# Designing a nanobody against NrdH-redoxin

The target is NrdH-redoxin from Gammaproteobacteria.

Target sequence: MKKLILVSLVILLYQKWGVIDSYFNPLPDYSQAHDGQVILYSTEWCGYCKKTRALLNENNIAFYEYDIEKSEEGNAQHKKLGGRGVPVLLINGEVIKGYNPTRILALANKL

Starting nanobody, numbered sequentially along the chain: EVQLVESGGGVVQPGGSLRLSCVASRISVSRKSMAWYRQTPGNQRDWLATINPRGRTAYADSVKGRFTVSRDNAKNTVYLQMNSLRPEDTALYYCRDVKDGYWGQGTLVTVSS

Computed backbone of the complex, before any changes:
Amino acid sequence: MKKLILVSLVILLYQKWGVIDSYFNPLPDYSQAHDGQVILYSTEWCGYCKKTRALLNENNIAFYEYDIEKSEEGNAQHKKLGGRGVPVLLINGEVIKGYNPTRILALANKL
Amino acid sequence: EVQLVESGGGVVQPGGSLRLSCVASRISVSRKSMAWYRQTPGNQRDWLATINPRGRTAYADSVKGRFTVSRDNAKNTVYLQMNSLRPEDTALYYCRDVKDGYWGQGTLVTVSS
């Protein structure tokens, strides 16, 4: 009984480590810069960035776009948000890495 | 029609200071998030600072501690105080009504010895 409870607690803590880490090490909040709008970090040449712009435009979602090759600030924010590629979005304090239309729309519709 | 008119740009030596002004018409700066941007050739207009209706401010890391955004609601004007200016601060500076997307015409700042 005690050993099973201990193993279960360890498994739960391990499974929840991402949530625990986020609580103690919150990501930067750049949303104030753009009045809470969706922020897109992109490049001109990126195919999934083109799909992301299309998704946002088709759904009438206002967004601010940083081209990380043409914006020193956008490049810096992209790195601090843990971006390794494009697209990256910041929506309502949540970071989305890569093209994820279901999650993008879910977060954007919460205003 | 909404207009934003930037002024106060000029030539200044490294380490110098300038204060930019953005006079608004047909909108109230007290009710809007207002922001400053700058642009160099070949690059996008790059965000610098925002002041929201409640007076809260946010700054790009490259200017934090050197630039201060403020406003005077009675004059319907937003300011950018720029201290400890560097050659890389040379740019065309723009004021923006963030939500409605209105831009000013820009004011040129040149930091050169």
């Amino acid at each position: 009984m005690k050993k099973l409870i201990l193993v279960s607690l360890v498994i739960l803590l391990y499974q929840k480590w991402g949530v625990i880490d986020s609580y103690f090490n919150p990501l930067p909040d750049y949303s104030q810069a753009h009045d809470g709008q969706v922020i897109l970090y992109s490049t001109e040449w990126c195919g999934y960035c083109k799909k992301t712009r299309a998704l946002l435009n088709e759904n009438n979602i206002a967004f601010y776009e940083y081209d990380i090759e043409k914006s020193e600030e956008g490049n810096a924010q992209h790195k601090k948000l843990g971006g390794r590629g494009v697209p990256v979005l910041l929506i309502n304090g949540e970071v989305i890495k890569g093209y994820n239309p279901t999650r993008i729309l879910a977060l954007a519709n919460k205003l | 029609e909404v207009q934003l008119v930037e002024s106060g740009g000029g030539v200044v030596q490294p380490g110098g200071s300038l204060r930019l002004s953005c006079v608004a018409s047909r909108i109230s700066v007290s009710r809007k998030s207002m922001a400053w941007y700058r642009q160099t050739p070949g690059n996008q207009r790059d965000w610098l600072a925002t002041i929201n209706p409640r007076g809260r401010t946010a700054y790009a890391d490259s200017v934090k501690g050197r630039f201060t955004v403020s406003r005077d609601n009675a004059k319907n004007t937003v300011y950018l105080q720029m201290n400890s200016l560097r050659p890389e601060d040379t740019a065309l500076y723009y004021c923006r009504d963030v939500k409605d997307g209105y831009w000013g015409q820009g004011t040129l700042v040149t930091v050169s010895s």

Every structure and binding outcome described here is a computational prediction, not a measurement.

## The CDR1 and CDR3 contacts

In CDR1, binder S33 hydrogen-bonds to and rests against target D35, while in CDR3, V98 packs against target H34. Might a variant with S33->T and V98->A be expected to bind more poorly?

No, it should bind better, and it becomes the working design. T33 keeps the contacts with D35, the backbone of A98 hydrogen-bonds to target Q37, and binder K99 now touches Q37 too. The smaller alanine may let CDR3 settle closer, though neither replacement is tested alone.

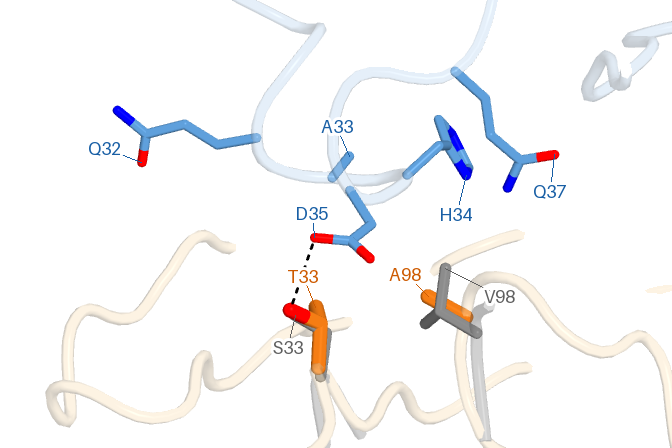
V98->A and S33->T near target H34, D35 and Q37, with old side chains in gray, new ones in orange and target residues in blue. The close-ups each come from a single predicted structure, whose polar contacts are dashed; only those that persist from model to model count as bonds in the text.

Binder K32 has no steady contact, while T33 bonds to and packs against target D35. Were the binder to carry K32->R and T33->S, how would it fare?

Likely far worse than the working design. R32 finds no partner, S33 keeps the hydrogen bond but not the packing, and binder K99 loses touch with target D35 and Q37. Threonine's methyl group may help seat this patch, but K32->R could share the blame.

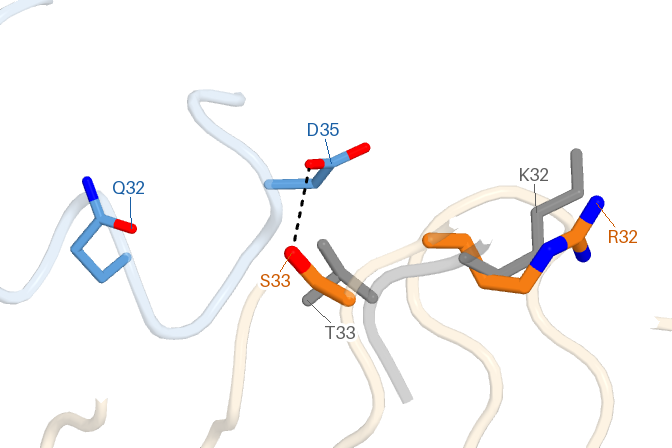
T33->S and K32->R with target Q32 and D35.

Binder R96, in CDR3, only grazes target Y64. Is R96->I predicted to raise affinity?

No, predicted affinity falls sharply, and no reliable binding pose emerges. So faint a contact does not explain the loss; the arginine may help shape the binder's own loop.

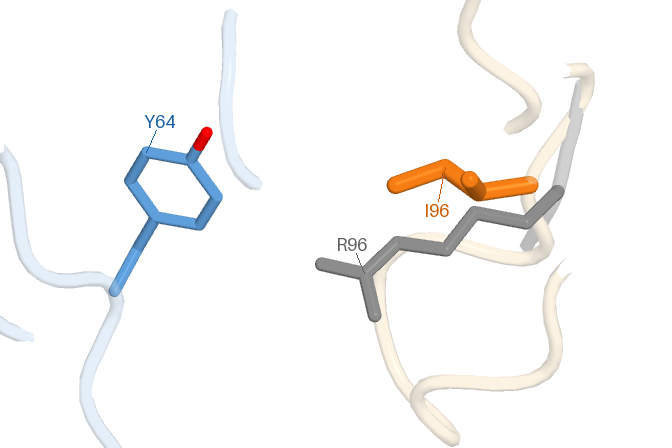
R96->I near target Y64, with the variant laid onto the earlier design's pose.

Binder R54, in CDR2, has no lasting contact, and K99 lies against target D35 and Q37. Might R54->K with K99->R be expected to weaken binding?

No, binding should improve, and both replacements enter the working design. R99 keeps the packing and adds a salt bridge to D35 and a hydrogen bond to its backbone. Arginine's broad, charged tip can serve a carboxylate and a backbone carbonyl together. Since K54 still has no steady partner, R99 is the likelier contributor, although it is not isolated.

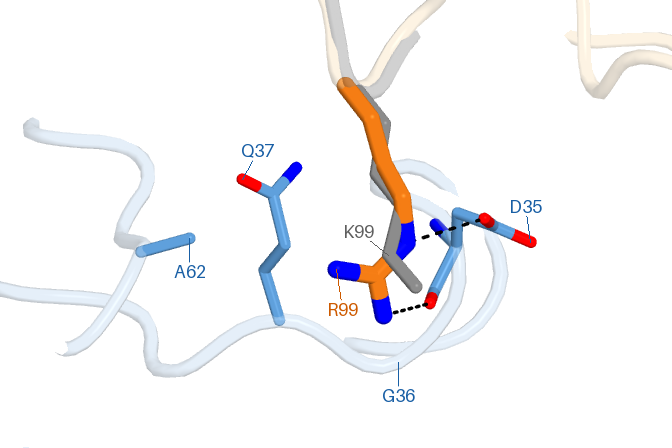
K99->R with target D35, G36 and Q37.

## CDR2 and target residues 32 to 34

Binder T50 packs against target A33 and hydrogen-bonds to its backbone. A98 by now touches target H34 as well as bonding to Q37. How would a binder with T50->D and A98->Q fare?

Likely far worse. D50 trades A33 for the backbone of target H34, and Q98 bonds to H34 but gives up Q37. Despite new framework contacts elsewhere, binder R99 loses target Q37 and binder W47 loses target E73. A partly buried charge at 50 or crowding at 98 could outweigh the new hydrogen bonds.

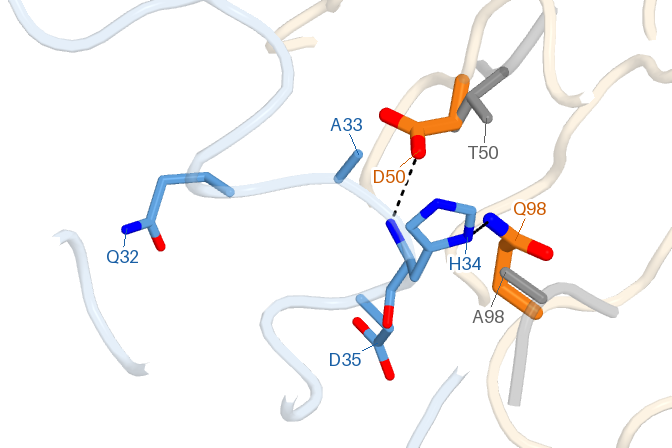
A98->Q and T50->D with target Q32, A33, H34 and D35.

Binder A58, in CDR2, makes no steady contact. Is A58->L a replacement that gains predicted affinity?

Yes, modelled affinity improves, and L58 joins the working design. Leucine packs against target Q32, while binder Q44 loses its packing on target S71. The longer nonpolar side chain probably spans a gap that alanine leaves open, covering the carbon stem of the glutamine.

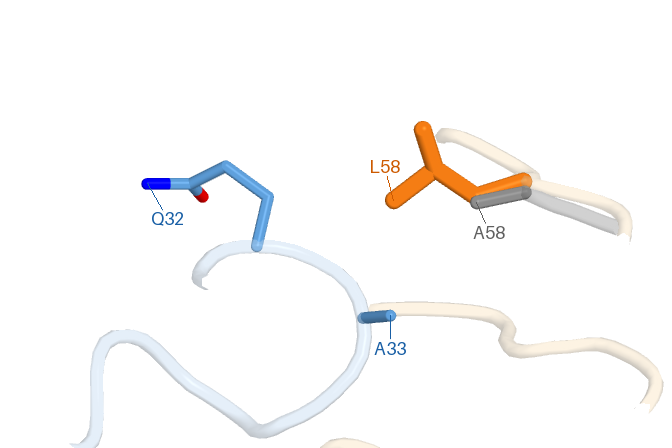
A58->L with target Q32 and A33.

Binder T50 still holds target A33 through packing and a backbone hydrogen bond. Might the T50->F variant be expected to bind more poorly?

Yes, much poorer binding is expected, with no dependable pose. Phenylalanine lacks the hydroxyl for that bond, and its ring is probably too large for a spot so close to the target's backbone.

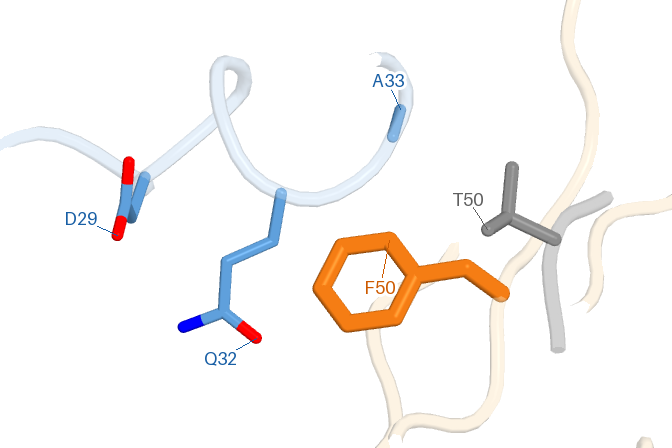
T50->F with target D29, Q32 and A33.

## Around target D35 and Q32

Binder T33 and R99 both grip target D35, and R99 also touches target Q37. Were the binder to carry T33->P and R99->I, how would it compare with the working design?

It would likely do far worse, and it docks differently. P33 lies on target E69, while I99 packs against target I68 and E69 and bonds through its backbone to target N75 and K79. Neither new side chain can donate a hydrogen bond to D35, which plausibly releases the original pose.

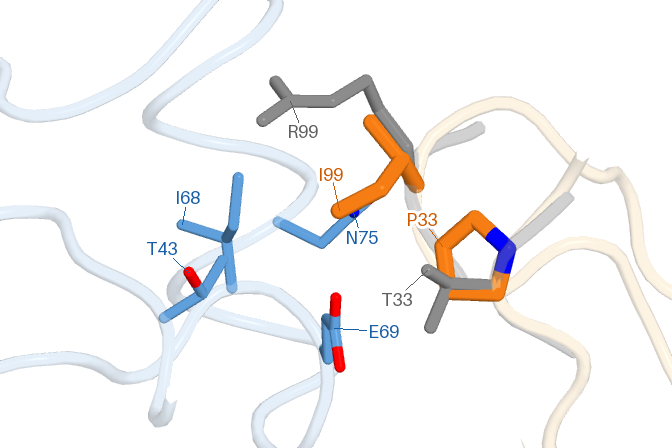
R99->I and T33->P near target I68, E69 and N75, with the old binder laid onto the new pose.

Binder S28, in CDR1, has no steady partner, whereas R99 forms the salt bridge to target D35. Are S28->I and R99->L together predicted to raise affinity?

No, they reduce it greatly in the prediction. I28 makes no lasting contact, and the binder shifts so that L99 meets target I68, E69, N75 and K79. The shift occurs here with T33 intact, which suggests that threonine cannot hold the D35 site without its charged partner.

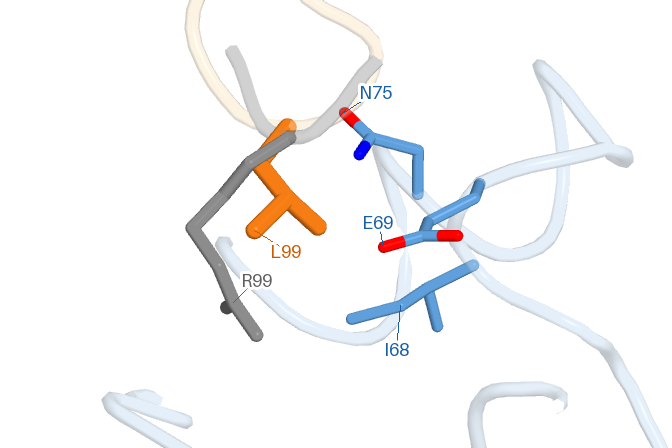
R99->L near target I68, E69 and N75, with the old binder laid onto the new pose.

Binder T50 bonds to the backbone of target A33, and R56, also in CDR2, just brushes target Q32. Might T50->F with R56->Q be expected to bind more poorly?

Yes, far more poorly, and the prediction settles on no trustworthy pose. T50->F does this by itself, so the round shows only that Q56 offers no rescue.

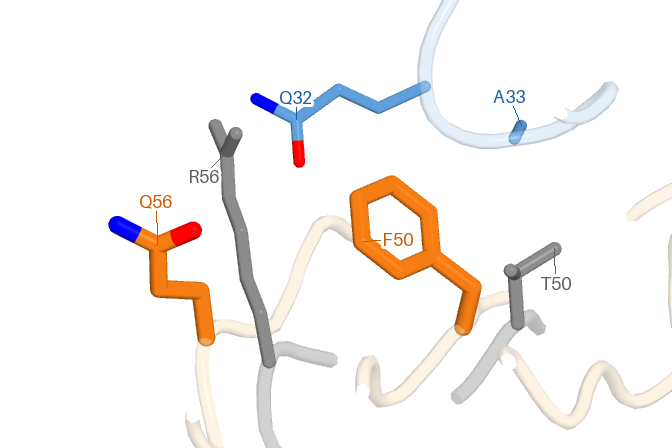
T50->F and R56->Q with target Q32 and A33.

Given that light touch between binder R56 and target Q32, how would a binder with only R56->K fare?

Likely on par with the working design, which keeps R56. K56 forms a hydrogen bond to Q32, but a bond at an exposed edge competes with water and may add little. Either basic residue appears to suit this position.

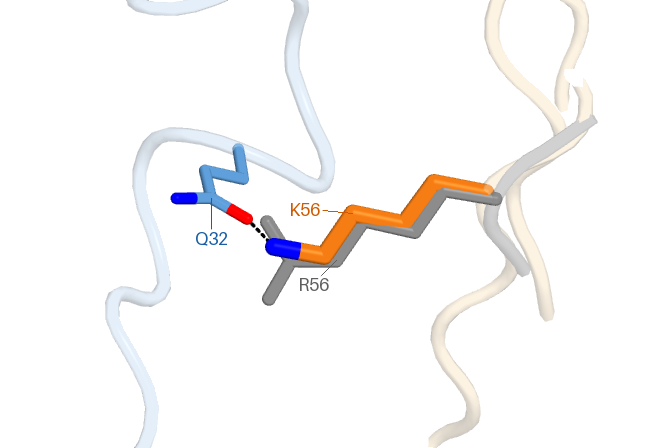
R56->K with target Q32.

Binder R56 sits at the fringe of target Q32, and R99 engages target D35 and Q37. Is R56->N with R99->W a predicted gain in affinity?

No, it is a large predicted loss. In a different pose, N56 touches target W45, and W99 spreads over target T43, I68, E69, G85 and V86, with hydrogen bonds to E69, N75 and K79. Tryptophan finds plenty of surface, but this apparently cannot make up for leaving the D35 site.

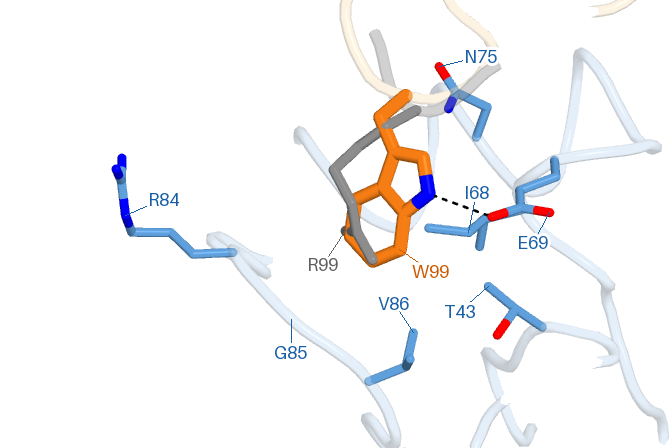
R99->W near target T43, I68, E69, G85 and V86, with the old binder laid onto the new pose.

The same binder arginines, R56 beside target Q32 and R99 on target D35, next undergo R56->L and R99->T. Might this variant be expected to bind more poorly?

Yes, a steep decline is expected, and no convincing pose is found. Threonine is polar, but it lacks arginine's reach and charge. That is a plausible cause, though L56 may contribute.

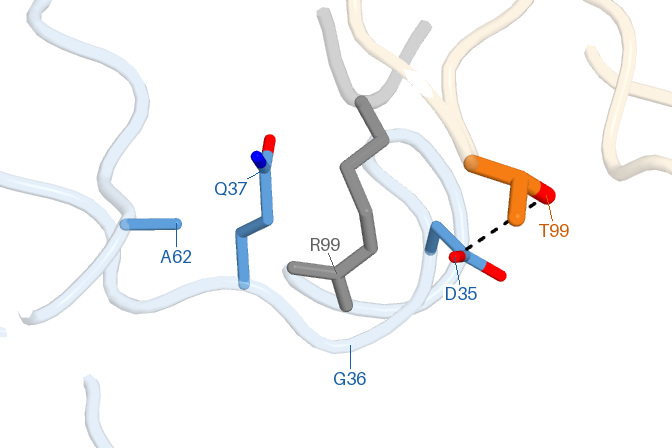
R99->T with target D35, G36 and Q37.

Binder T33 bonds to and rests on target D35, while R56 skims target Q32. Were the binder to carry T33->K and R56->L, how would it fare?

Likely far worse. K33 bonds to the backbone of target Q32 and H34 instead of pairing with D35, and L56 has no steady contact. The framework gains some contact, but binder A98 and R99 both lose target Q37, and R99 loses its bond to the D35 backbone. Lysine may be too long here, so an opposite charge nearby need not yield a salt bridge. The share due to L56 is unknown.

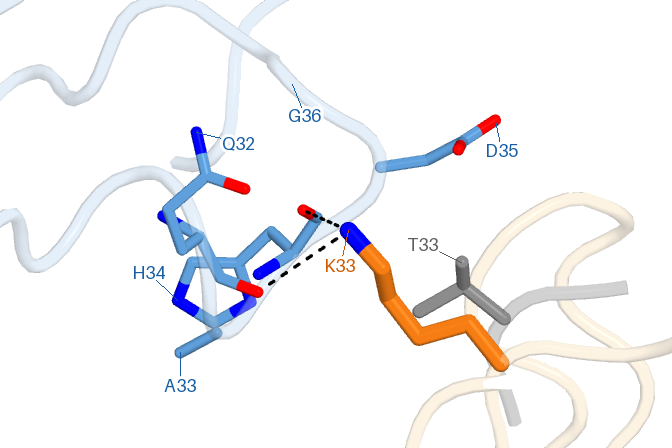
T33->K with target Q32, A33, H34 and D35.

With binder R56 close to target Q32 and R99 paired with target D35, are R56->N and R99->L predicted to increase affinity?

No, computed affinity drops heavily. The binder again moves, with L99 against target I68 and E69, its backbone bonded to target N75 and K79, and N56 grazing target W45. Leucine at 99 accompanies this shift with two different companion replacements, which points to position 99 as the likely cause.

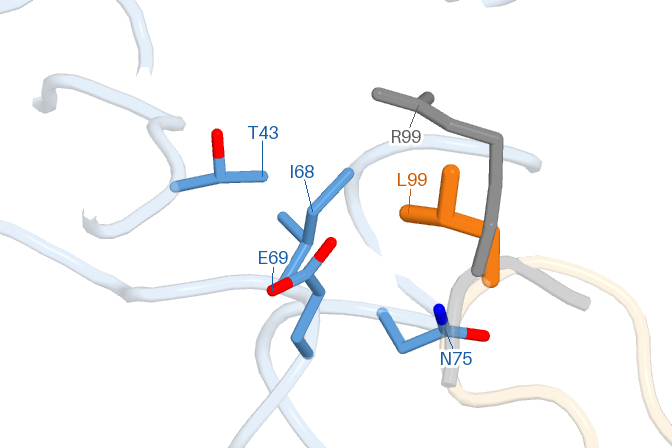
R99->L near target I68, E69 and N75, with the old binder laid onto the new pose.

## The stretch from target Q32 to Q37

Binder L58 packs against target Q32, and A98 touches target H34 while its backbone bonds to Q37. Might L58->H with A98->S be expected to weaken binding?

Yes, poorer binding is expected. H58 touches both Q32 and target A33, and binder Q44 regains target S71, but S98 keeps only the backbone bond and loses H34. Both replacements put polar groups where nonpolar ones were packed, which may cost more than the added contact returns.

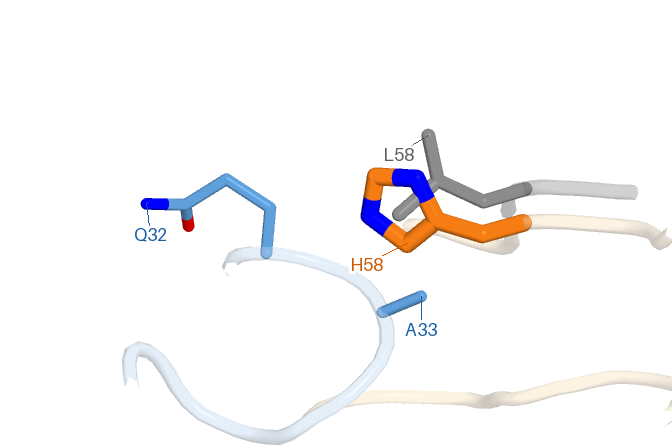
L58->H with target Q32 and A33.

Binder A98 and R99 together cover target H34, D35 and Q37. How would a binder with A98->L and R99->S compare with the working design?

It would likely be far worse, and it has no reliable pose. Serine cannot supply the salt bridge, and leucine may crowd H34; the two effects cannot be separated.

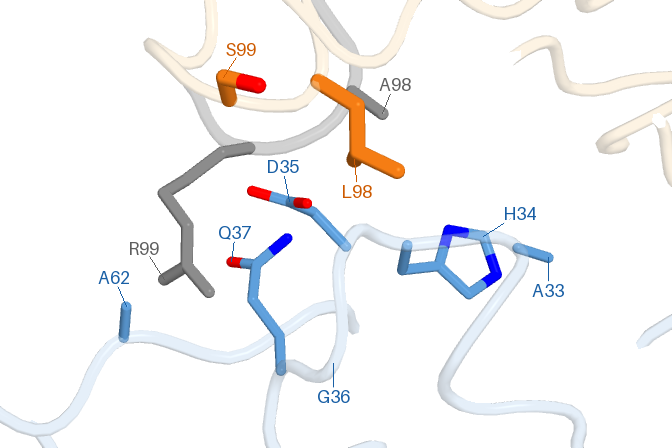
R99->S and A98->L near target H34, D35 and Q37, with the variant laid onto the earlier design's pose.

Binder R56 lightly contacts target Q32, and R99 offsets the charge of target D35. Is R56->Q with R99->E predicted to gain affinity?

No, predicted affinity is greatly reduced, with no credible pose. Glutamate would place a negative charge beside D35, probably turning attraction into repulsion. Any part played by Q56 remains unresolved.

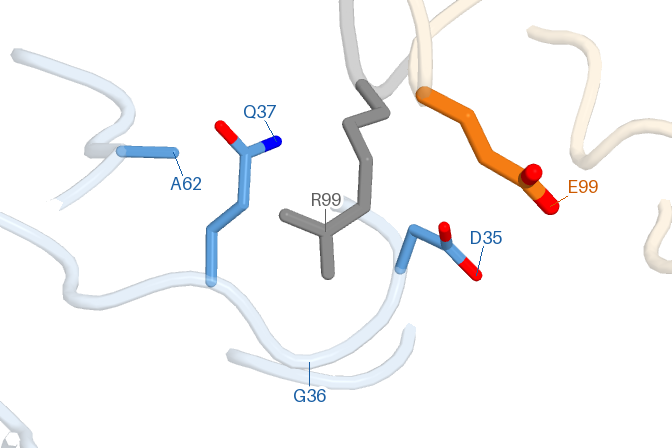
R99->E near target D35, G36 and Q37, with the variant laid onto the earlier design's pose.

Binder T50 lies against target A33 and bonds to its backbone. Might the T50->W variant be expected to bind more poorly?

Yes, it should bind far more poorly. W50 bonds to the backbone of target D29 and packs against target Q32 and A33, while binder W47 and L58 reach target Y30 and P28. However, binder T33 loses target D35, and binder Y37 loses target Y64. The large ring seems to wedge the surfaces out of register.

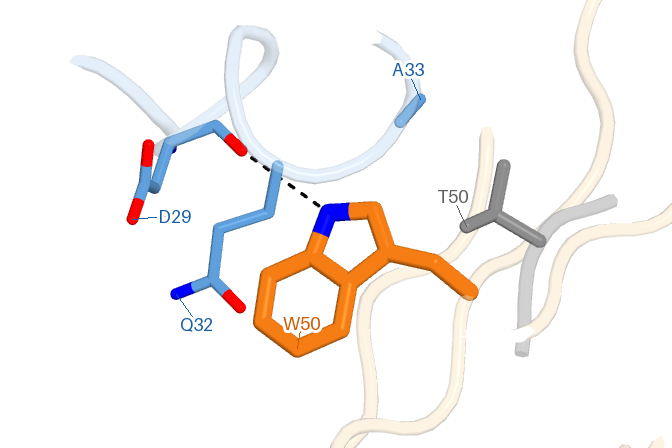
T50->W with target D29, Q32 and A33.

## What the target asks of a binder

The best design is the working design reached with A58->L, carrying S33->T, R54->K, A58->L, V98->A and K99->R. It is predicted to bind far better than the starting nanobody, and its modelled interface is a confident one.

Final sequence: EVQLVESGGGVVQPGGSLRLSCVASRISVSRKTMAWYRQTPGNQRDWLATINPKGRTLYADSVKGRFTVSRDNAKNTVYLQMNSLRPEDTALYYCRDARDGYWGQGTLVTVSS

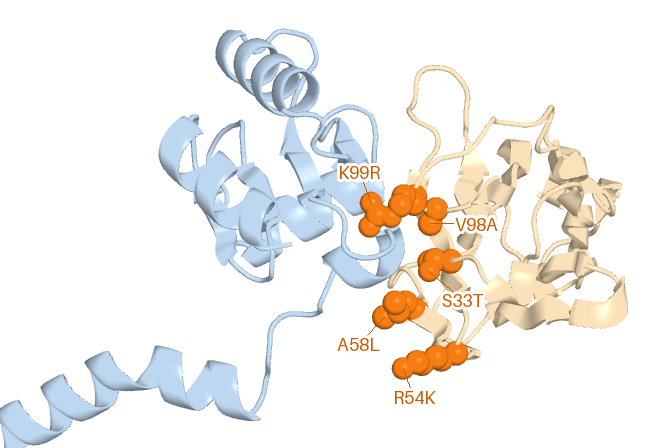
The whole final complex, with the target in pale blue, the binder in pale orange and side chains that differ from the start as orange spheres.

The predictions favor a binder that holds target D35 from two positions, with a small hydroxyl-bearing threonine at 33 and a long, positive arginine at 99. Every variant with a neutral or acidic residue at 99 is predicted to be far worse and to shift or lose its pose, although each also carries a second replacement.

Along the neighboring target residues, the predictions favor small, neutral threonine at binder position 50 for the A33 backbone, alanine at 98 against H34 and Q37, and nonpolar leucine at 58 over Q32. Position 56 accepts arginine or lysine, and R96 is best kept despite its slight contact.

The framework carries the rest of the modelled interface. Binder Y37 packs on target Y64, and W47 on target A33, H34, Y66 and E73. Binder N43, Q44, D46 and A60 engage target E65, D67 and K70 to E73, largely through backbone hydrogen bonds from Q44 and D46, while binder D61 forms a salt bridge with target K80. None of these positions is varied, so their tolerance is unknown.

The predictions argue against aromatic bulk at 50 and against losing the positive charge at 99. Less firmly, because the replacements come in pairs, they disfavor aspartate at 50, proline or lysine at 33, and larger or polar side chains at 98. New contacts tend not to pay when they cost the binder its hold on target D35 and Q37.